Target, nicotinate ribosyltransferase: MSDQVFIGHDYFNAWYVDGALKESAKPDYLNIETLMTVFPDADVYWMDDDMYDELLNGDDYPVDLRDVPLDRMRKIQ

Starting nanobody, numbered sequentially along the chain: QVQLVESGGRLVQTGGSLRLSCAASGDIFNPNFMGWFRQAPGKEREFVAAIFWRSGLIYYADSVAGRFTISRDNAKNTVALQMNSLKPEDTAIYYCAADIRTRGGGNHLYWGQGTQVTVSS

Predicted starting complex, target first:
Amino acid sequence: MSDQVFIGHDYFNAWYVDGALKESAKPDYLNIETLMTVFPDADVYWMDDDMYDELLNGDDYPVDLRDVPLDRMRKIQ
Amino acid sequence: QVQLVESGGRLVQTGGSLRLSCAASGDIFNPNFMGWFRQAPGKEREFVAAIFWRSGLIYYADSVAGRFTISRDNAKNTVALQMNSLKPEDTAIYYCAADIRTRGGGNHLYWGQGTQVTVSS
Repeated sequence: MSDQVFIGHDYFNAWYVDGALKESAKPDYLNIETLMTVFPDADVYWMDDDMYDELLNGDDYPVDLRDVPLDRMRKIQ
Repeated sequence: QVQLVESGGRLVQTGGSLRLSCAASGDIFNPNFMGWFRQAPGKEREFVAAIFWRSGLIYYADSVAGRFTISRDNAKNTVALQMNSLKPEDTAIYYCAADIRTRGGGNHLYWGQGTQVTVSS
């Protein structure tokens, strides 16, 4: 199975597969907790409101995971 | 209220084929995903296959890739699992699972009752 990385926030979540953005959506459409059931080995990161505003500032999630500052996020899995 | 109902589990010979089906009742919205998990005696439940409704992405566990095919009926919130080249290690209870949005924003993950698949050597 490919490498899965999920990035979570209260407003908008992202799903990366092999370093590429595959989907971003509101939590009701892309629920991190249920995705962790499907991909229990996935890395999961979380942003609070301040970090979300600072890092994305109204922009879309980057297409390339290398442009996401994961080292500044809380890893929850 | 959402219910998932699996069907199609039975005894088959090694190398045989079997088709499982799962239908969601009571839901008028598209699910986020539907899929299959399985649990063999003495083992933890493991992921088998899923299809994500919005993106159309399909994922398989490595142990079944190339042998199993998941498909959906877009109009009916139904998924099927075509299982080919069955092996004794595929013996398990197969559970349908779905992430279904409800009107109240309640539960996201629903499970069926399971259907037994037994592959004789």

The structures and binding effects described here, however plausible, were computed rather than measured.

## Mutant 1: G106P

G106P replaced a CDR3 glycine that had no persistent contact with the target. In this mutant, predicted recognition of the target was poorer, and Gly106 was kept. No reliable binding geometry emerged; proline may have restricted a backbone conformation that the loop needed.

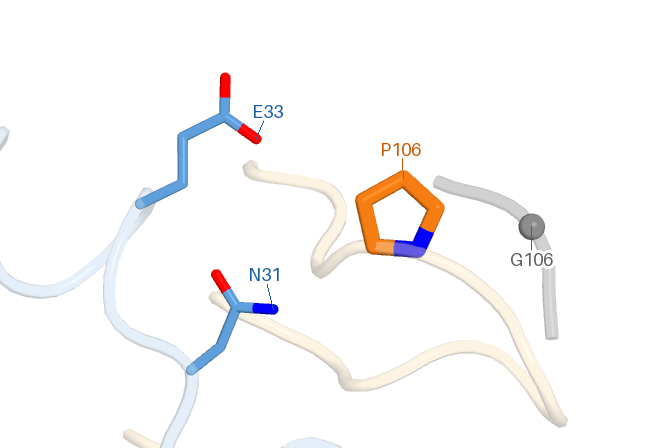
G106P overlaid on the earlier pose near target Asn31 and Glu33, with the old residue gray, the new one orange and target residues blue. Dashes in these pictures mark polar contacts in a single prediction; the description keeps to bonds found in a majority of the models.

## Mutant 2: L57P

L57P changed a CDR2 leucine that lay against target Trp15. When introduced into this binder, it severely impaired predicted binding and was discarded. The complex could not be modelled with confidence. Proline, which lacks a backbone NH, may have distorted CDR2 as well as covering less of the tryptophan.

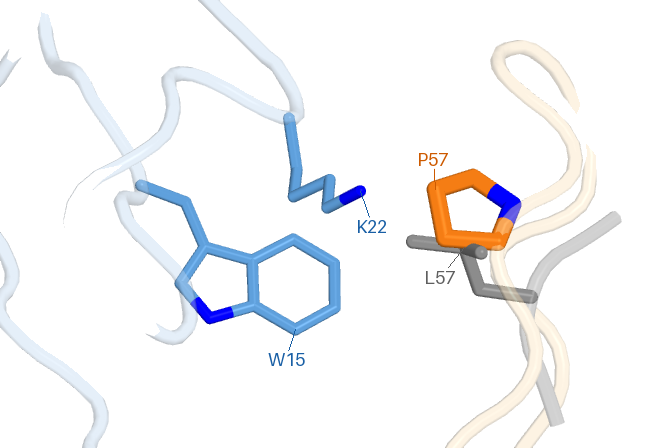
L57P beside target Trp15 and Lys22.

## Mutant 3: F33M

F33M replaced a CDR1 phenylalanine that touched target Val38. In summary, the prediction was an improvement, and this mutant became the working design. Met33 rested against target Thr34, and binder Asn107 gained a hydrogen bond to target Asn31. A flexible, nonpolar methionine may have fitted the target helix better than a rigid ring.

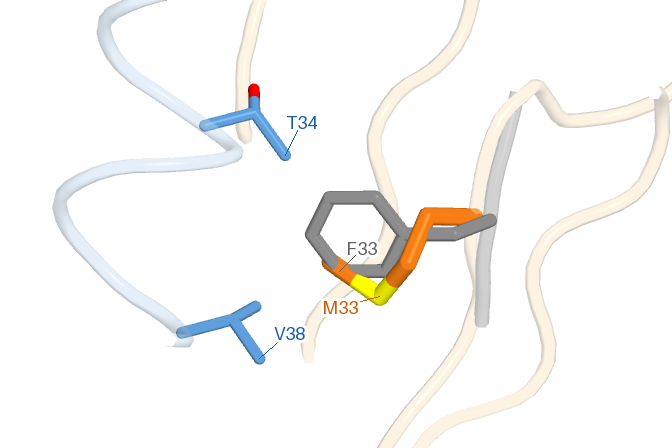
F33M beside target Thr34 and Val38.

## Mutant 4: D99N, G106D, L109F

D99N, G106D and L109F all fell in CDR3. Asp99 had hydrogen-bonded to target Thr34, Gly106 had grazed target Asp28, and Leu109 had contacted target Thr37. Owing to these changes, the modelled interaction was badly undermined, and none was kept. No dependable complex was obtained. A weaker acceptor at 99, charge repulsion at 106 or bulk at 109 could each have contributed.

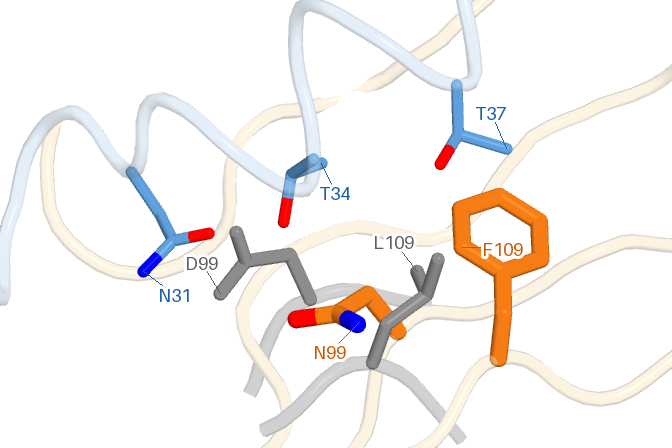
D99N and L109F near target Asn31, Thr34 and Thr37.

## Mutant 5: I100V

I100V shortened a CDR3 residue with no lasting target contact. Its predicted binding was about the same as that of the working design, which retained Ile100. Valine also made no steady contact, so the missing methyl group probably mattered little to the interface.

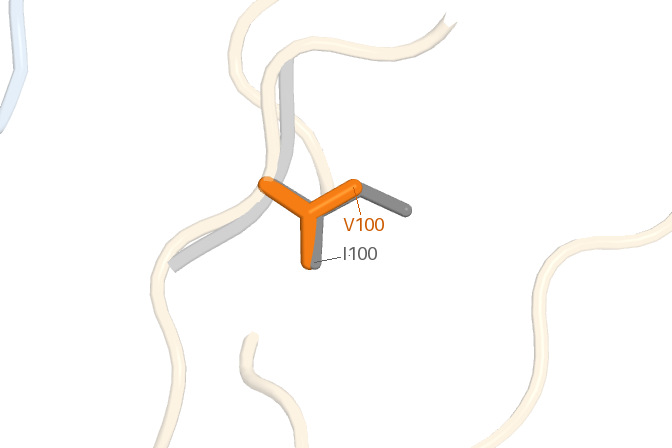
I100V, with no target residue close enough to be drawn.

## Mutant 6: F52P, L57Q, G106K

F52P and L57Q in CDR2 accompanied G106K in CDR3. Phe52 had nestled among target Trp15, Leu35, Val38 and Phe39, Leu57 had touched target Trp15 and Lys22, and Gly106 had brushed target Asp28. Adopting these changes would have given a far poorer predicted binder, so the working design stood. The mutant's placement was uncertain. Loss of the aromatic ring was a plausible cause, although this mutant did not isolate it.

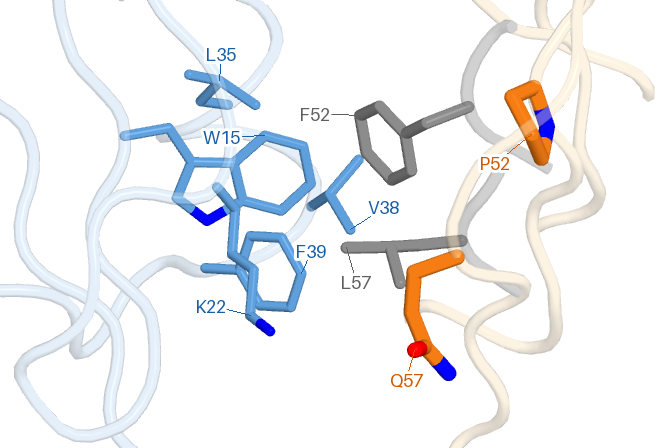
F52P and L57Q overlaid on the earlier pose, with target Trp15, Lys22, Leu35, Val38 and Phe39.

## Mutant 7: L109Y

L109Y enlarged the CDR3 leucine that contacted target Thr37. In this mutant, computed recognition was poorer, and leucine stayed. Tyr109 lay against target Thr34 instead, while binder Asn107 lost its packing and hydrogen bond with target Asn31. The larger ring may have displaced the loop.

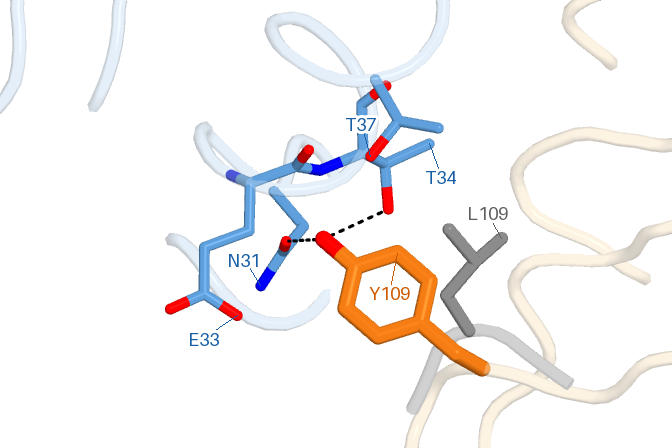
L109Y near target Asn31, Glu33, Thr34 and Thr37.

## Mutant 8: F52P

F52P removed the CDR2 ring seated among target Trp15, Leu35, Val38 and Phe39. Introduced alone, it greatly impaired predicted binding and was rejected. No convincing arrangement of the complex was found. Lost hydrophobic packing, backbone strain or both could explain why this single change was so damaging.

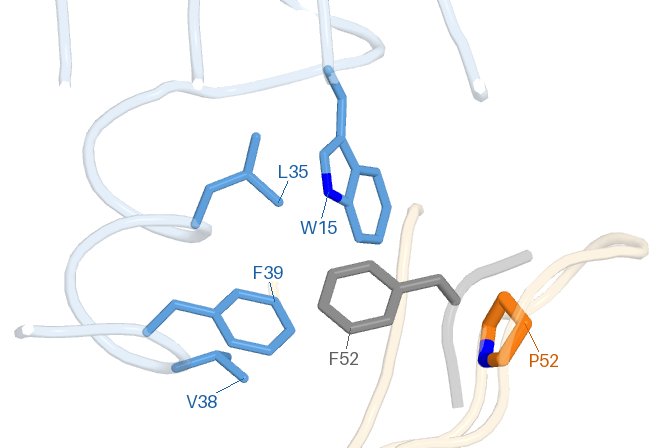
F52P overlaid on the earlier pose, with target Trp15, Leu35, Val38 and Phe39.

## Mutant 9: Y59V, R101Y, N107L

Y59V in CDR2 was combined with R101Y and N107L in CDR3. Tyr59 had touched target Trp15 and Phe39, Arg101 target Asp28 and Tyr29, and Asn107 target Asp28 and Asn31. Overall, the prediction was a large setback, and all three were dropped. Val59 kept only target Phe39, and Tyr101 only target Asp28. Leu107 kept both neighbours but could not hydrogen-bond to Asn31. These losses may have added up, but their shares were unresolved.

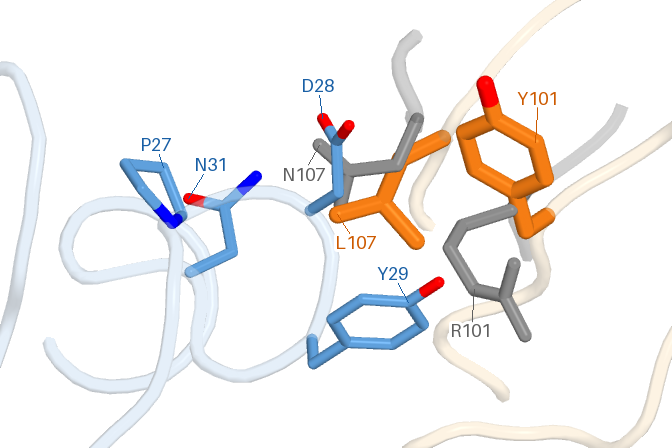
N107L and R101Y near target Pro27, Asp28, Tyr29 and Asn31.

## Mutant 10: N32S

N32S shortened a CDR1 asparagine that hydrogen-bonded to the backbone of target Asp28 and leaned on target Tyr29. Because of this change, the predicted interaction was weakened, and Asn32 was retained. Serine only skimmed Tyr29 and was probably too short to make the backbone bond. Binder Asn107 bonded to that backbone instead, giving up its bond to target Asn31.

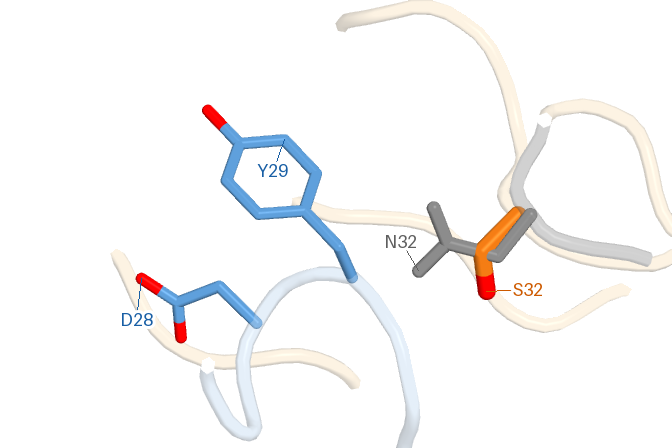
N32S beside target Asp28 and Tyr29.

## Mutant 11: L109N

L109N put a polar amide in place of the CDR3 leucine on target Thr37. Predicted binding regressed from the working design, which was left unchanged. Asn109 made only glancing contact with target Glu33 and Thr34. Binder Trp111 also left target Thr37, and binder Asn107 lost its hydrogen bond to target Asn31, suggesting that leucine helped position its neighbours.

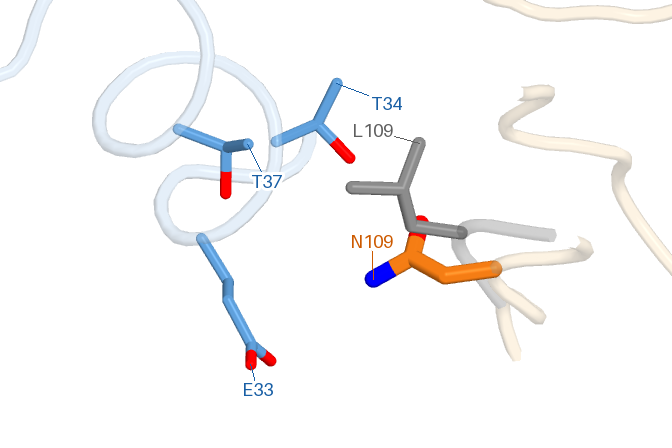
L109N near target Glu33, Thr34 and Thr37.

## Mutant 12: F52L

F52L substituted a smaller aliphatic group for the CDR2 ring among target Trp15, Leu35, Val38 and Phe39. Had it gone ahead, predicted binding would have fallen far short of the working design, so Phe52 stayed. The mutant could not be placed reliably. Because leucine imposes none of proline's backbone constraints, the ring's size and shape probably mattered in their own right.

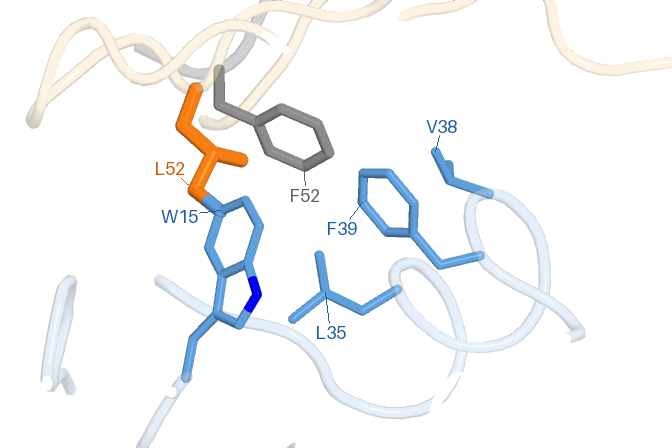
F52L among target Trp15, Leu35, Val38 and Phe39.

## Mutant 13: Y59R

Y59R replaced the CDR2 tyrosine against target Trp15 and Phe39. In this mutant, predicted recognition was better, and the change joined F33M in the working design. Arg59 still touched Phe39 and hydrogen-bonded to the backbone of target Val38, which binder Met33 and Ala50 now also contacted. Binder Arg54 gained a bond to the backbone of target Tyr29. Arginine at 59 probably suited the site by combining a long nonpolar stem with a hydrogen-bond-donating tip.

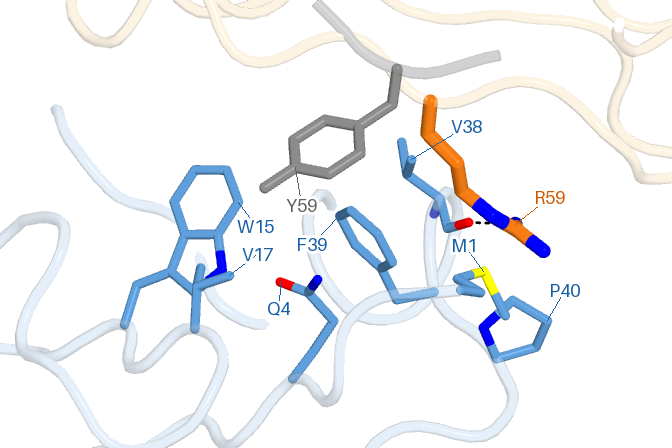
Y59R near target Trp15, Val38, Phe39 and Pro40.

## Mutant 14: S55P, L57I, N107Q

S55P and L57I in CDR2 came with N107Q in CDR3. Ser55 had touched target Lys22, Leu57 target Trp15 and Lys22, and Asn107 target Asp28 and Asn31. Introduced together, the changes improved predicted binding, and all were carried forward. Pro55 contacted target Trp15, Lys22 and Glu23, and Ile57 kept leucine's partners. Gln107 had no stable contact, but binder His108 gained a hydrogen bond to target Asp28, while binder Arg54 and Arg101 lost theirs to target Tyr29. Broader packing by proline may have helped, although no single change could be credited.

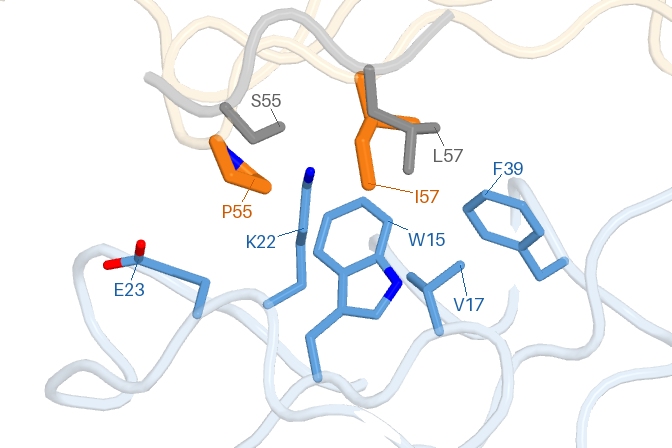
L57I and S55P near target Trp15, Lys22 and Glu23.

## Mutant 15: R59Y

R59Y reverted the CDR2 arginine that bonded to the backbone of target Val38 and touched target Phe39. The computed result amounted to a setback, and Arg59 remained. Tyrosine reached target Gln4, Trp15 and Phe39 but lacked the backbone bond, and binder Met33 and Ala50 lost their target contacts. This supported the idea that arginine helped seat the binder against the helix.

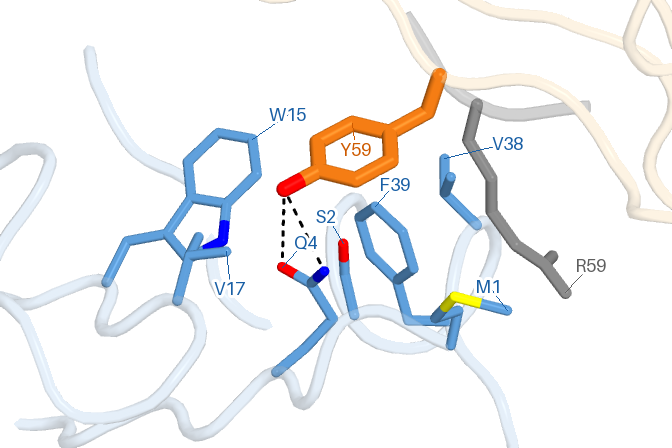
R59Y near target Gln4, Trp15, Val38 and Phe39.

## Mutant 16: R54K

R54K altered the CDR2 arginine that formed a salt bridge with target Glu23. The change left the predicted interaction about as strong as before, and Arg54 was kept. Lys54 only lightly touched target Trp15 and Glu23, suggesting that the salt bridge contributed little or that a nearby positive charge sufficed.

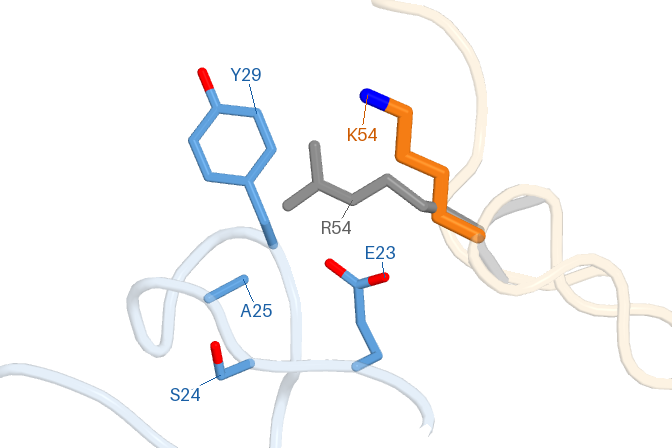
R54K near target Glu23, Ser24, Ala25 and Tyr29.

## Mutant 17: F52Y, R54N, P55T

F52Y, R54N and P55T all lay in CDR2. Phe52 had contacted target Trp15, Thr34, Leu35, Val38 and Phe39, Arg54 had paired with target Glu23, and Pro55 had touched target Trp15, Lys22 and Glu23. If adopted, the set would have made predicted binding far worse, and it was left out. Tyr52 lost target Thr34 and Val38, Asn54 exchanged the salt bridge for a hydrogen bond, and Thr55 kept proline's partners. A hydroxyl in the nonpolar site at 52 may have been costly, but its effect was not isolated.

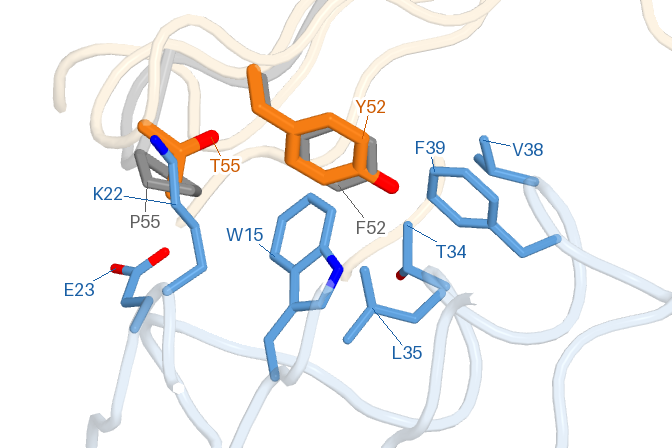
F52Y and P55T near target Trp15, Lys22, Glu23, Leu35 and Phe39.

## Mutant 18: N32M

N32M replaced the CDR1 amide that bonded to the backbone of target Asp28 and touched target Tyr29. In this mutant, predicted recognition was much poorer, and Asn32 stayed. Methionine turned to target Leu30, Asn31 and Leu35, while binder Met33, Phe52 and Ile57 lost some packing. As with serine, the missing backbone bond was a likely cause, perhaps compounded here by bulk.

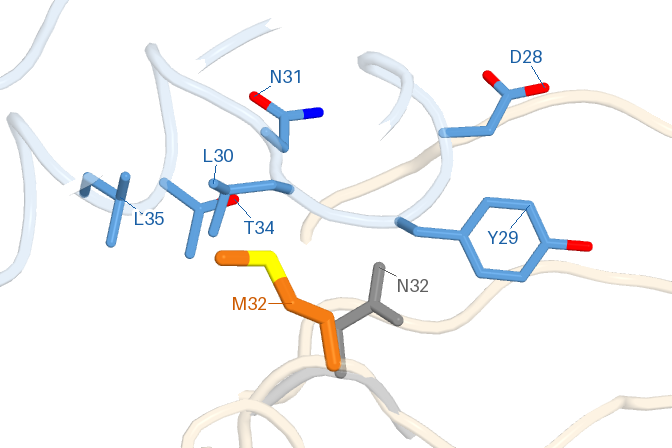
N32M near target Asp28, Tyr29, Leu30, Asn31 and Leu35.

## Final design and target preferences

The best design carried F33M, S55P, L57I, Y59R and N107Q. Its interface was modelled confidently, and it was predicted to bind far better than the starting nanobody.

Final sequence: QVQLVESGGRLVQTGGSLRLSCAASGDIFNPNMMGWFRQAPGKEREFVAAIFWRPGIIRYADSVAGRFTISRDNAKNTVALQMNSLKPEDTAIYYCAADIRTRGGGQHLYWGQGTQVTVSS

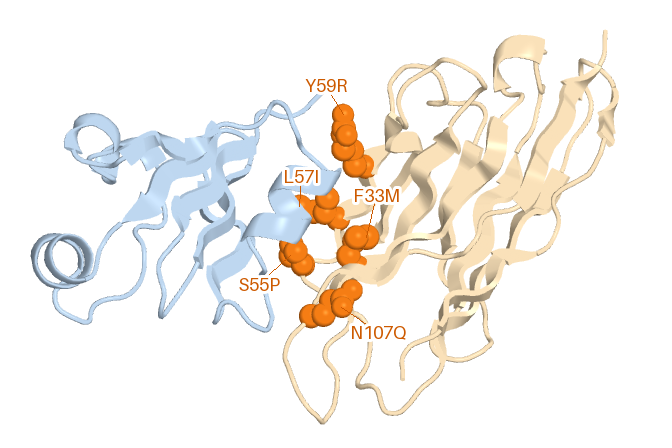
The final complex, with the target pale blue, the binder pale orange and side chains that differ from the start as orange spheres.

The predictions favored an interface built around binder Phe52, set in the hydrophobic patch of target Trp15, Leu35, Val38 and Phe39. They also favored side chains able to hydrogen-bond to the target backbone, namely Asn32 to target Asp28 and Arg59 to target Val38. Along the target helix, flexible methionine was preferred at binder position 33 and medium-sized, nonpolar leucine at 109. Binder Pro55, Ile57 and Gln107 were favored as a set, and position 54 accepted arginine or lysine. Binder Asp99, Arg101 and His108 also contacted the target but were never changed alone.

The predictions argued against proline at binder positions 52, 57 or 106, leucine at 52, serine or methionine at 32, and tyrosine or asparagine at 109.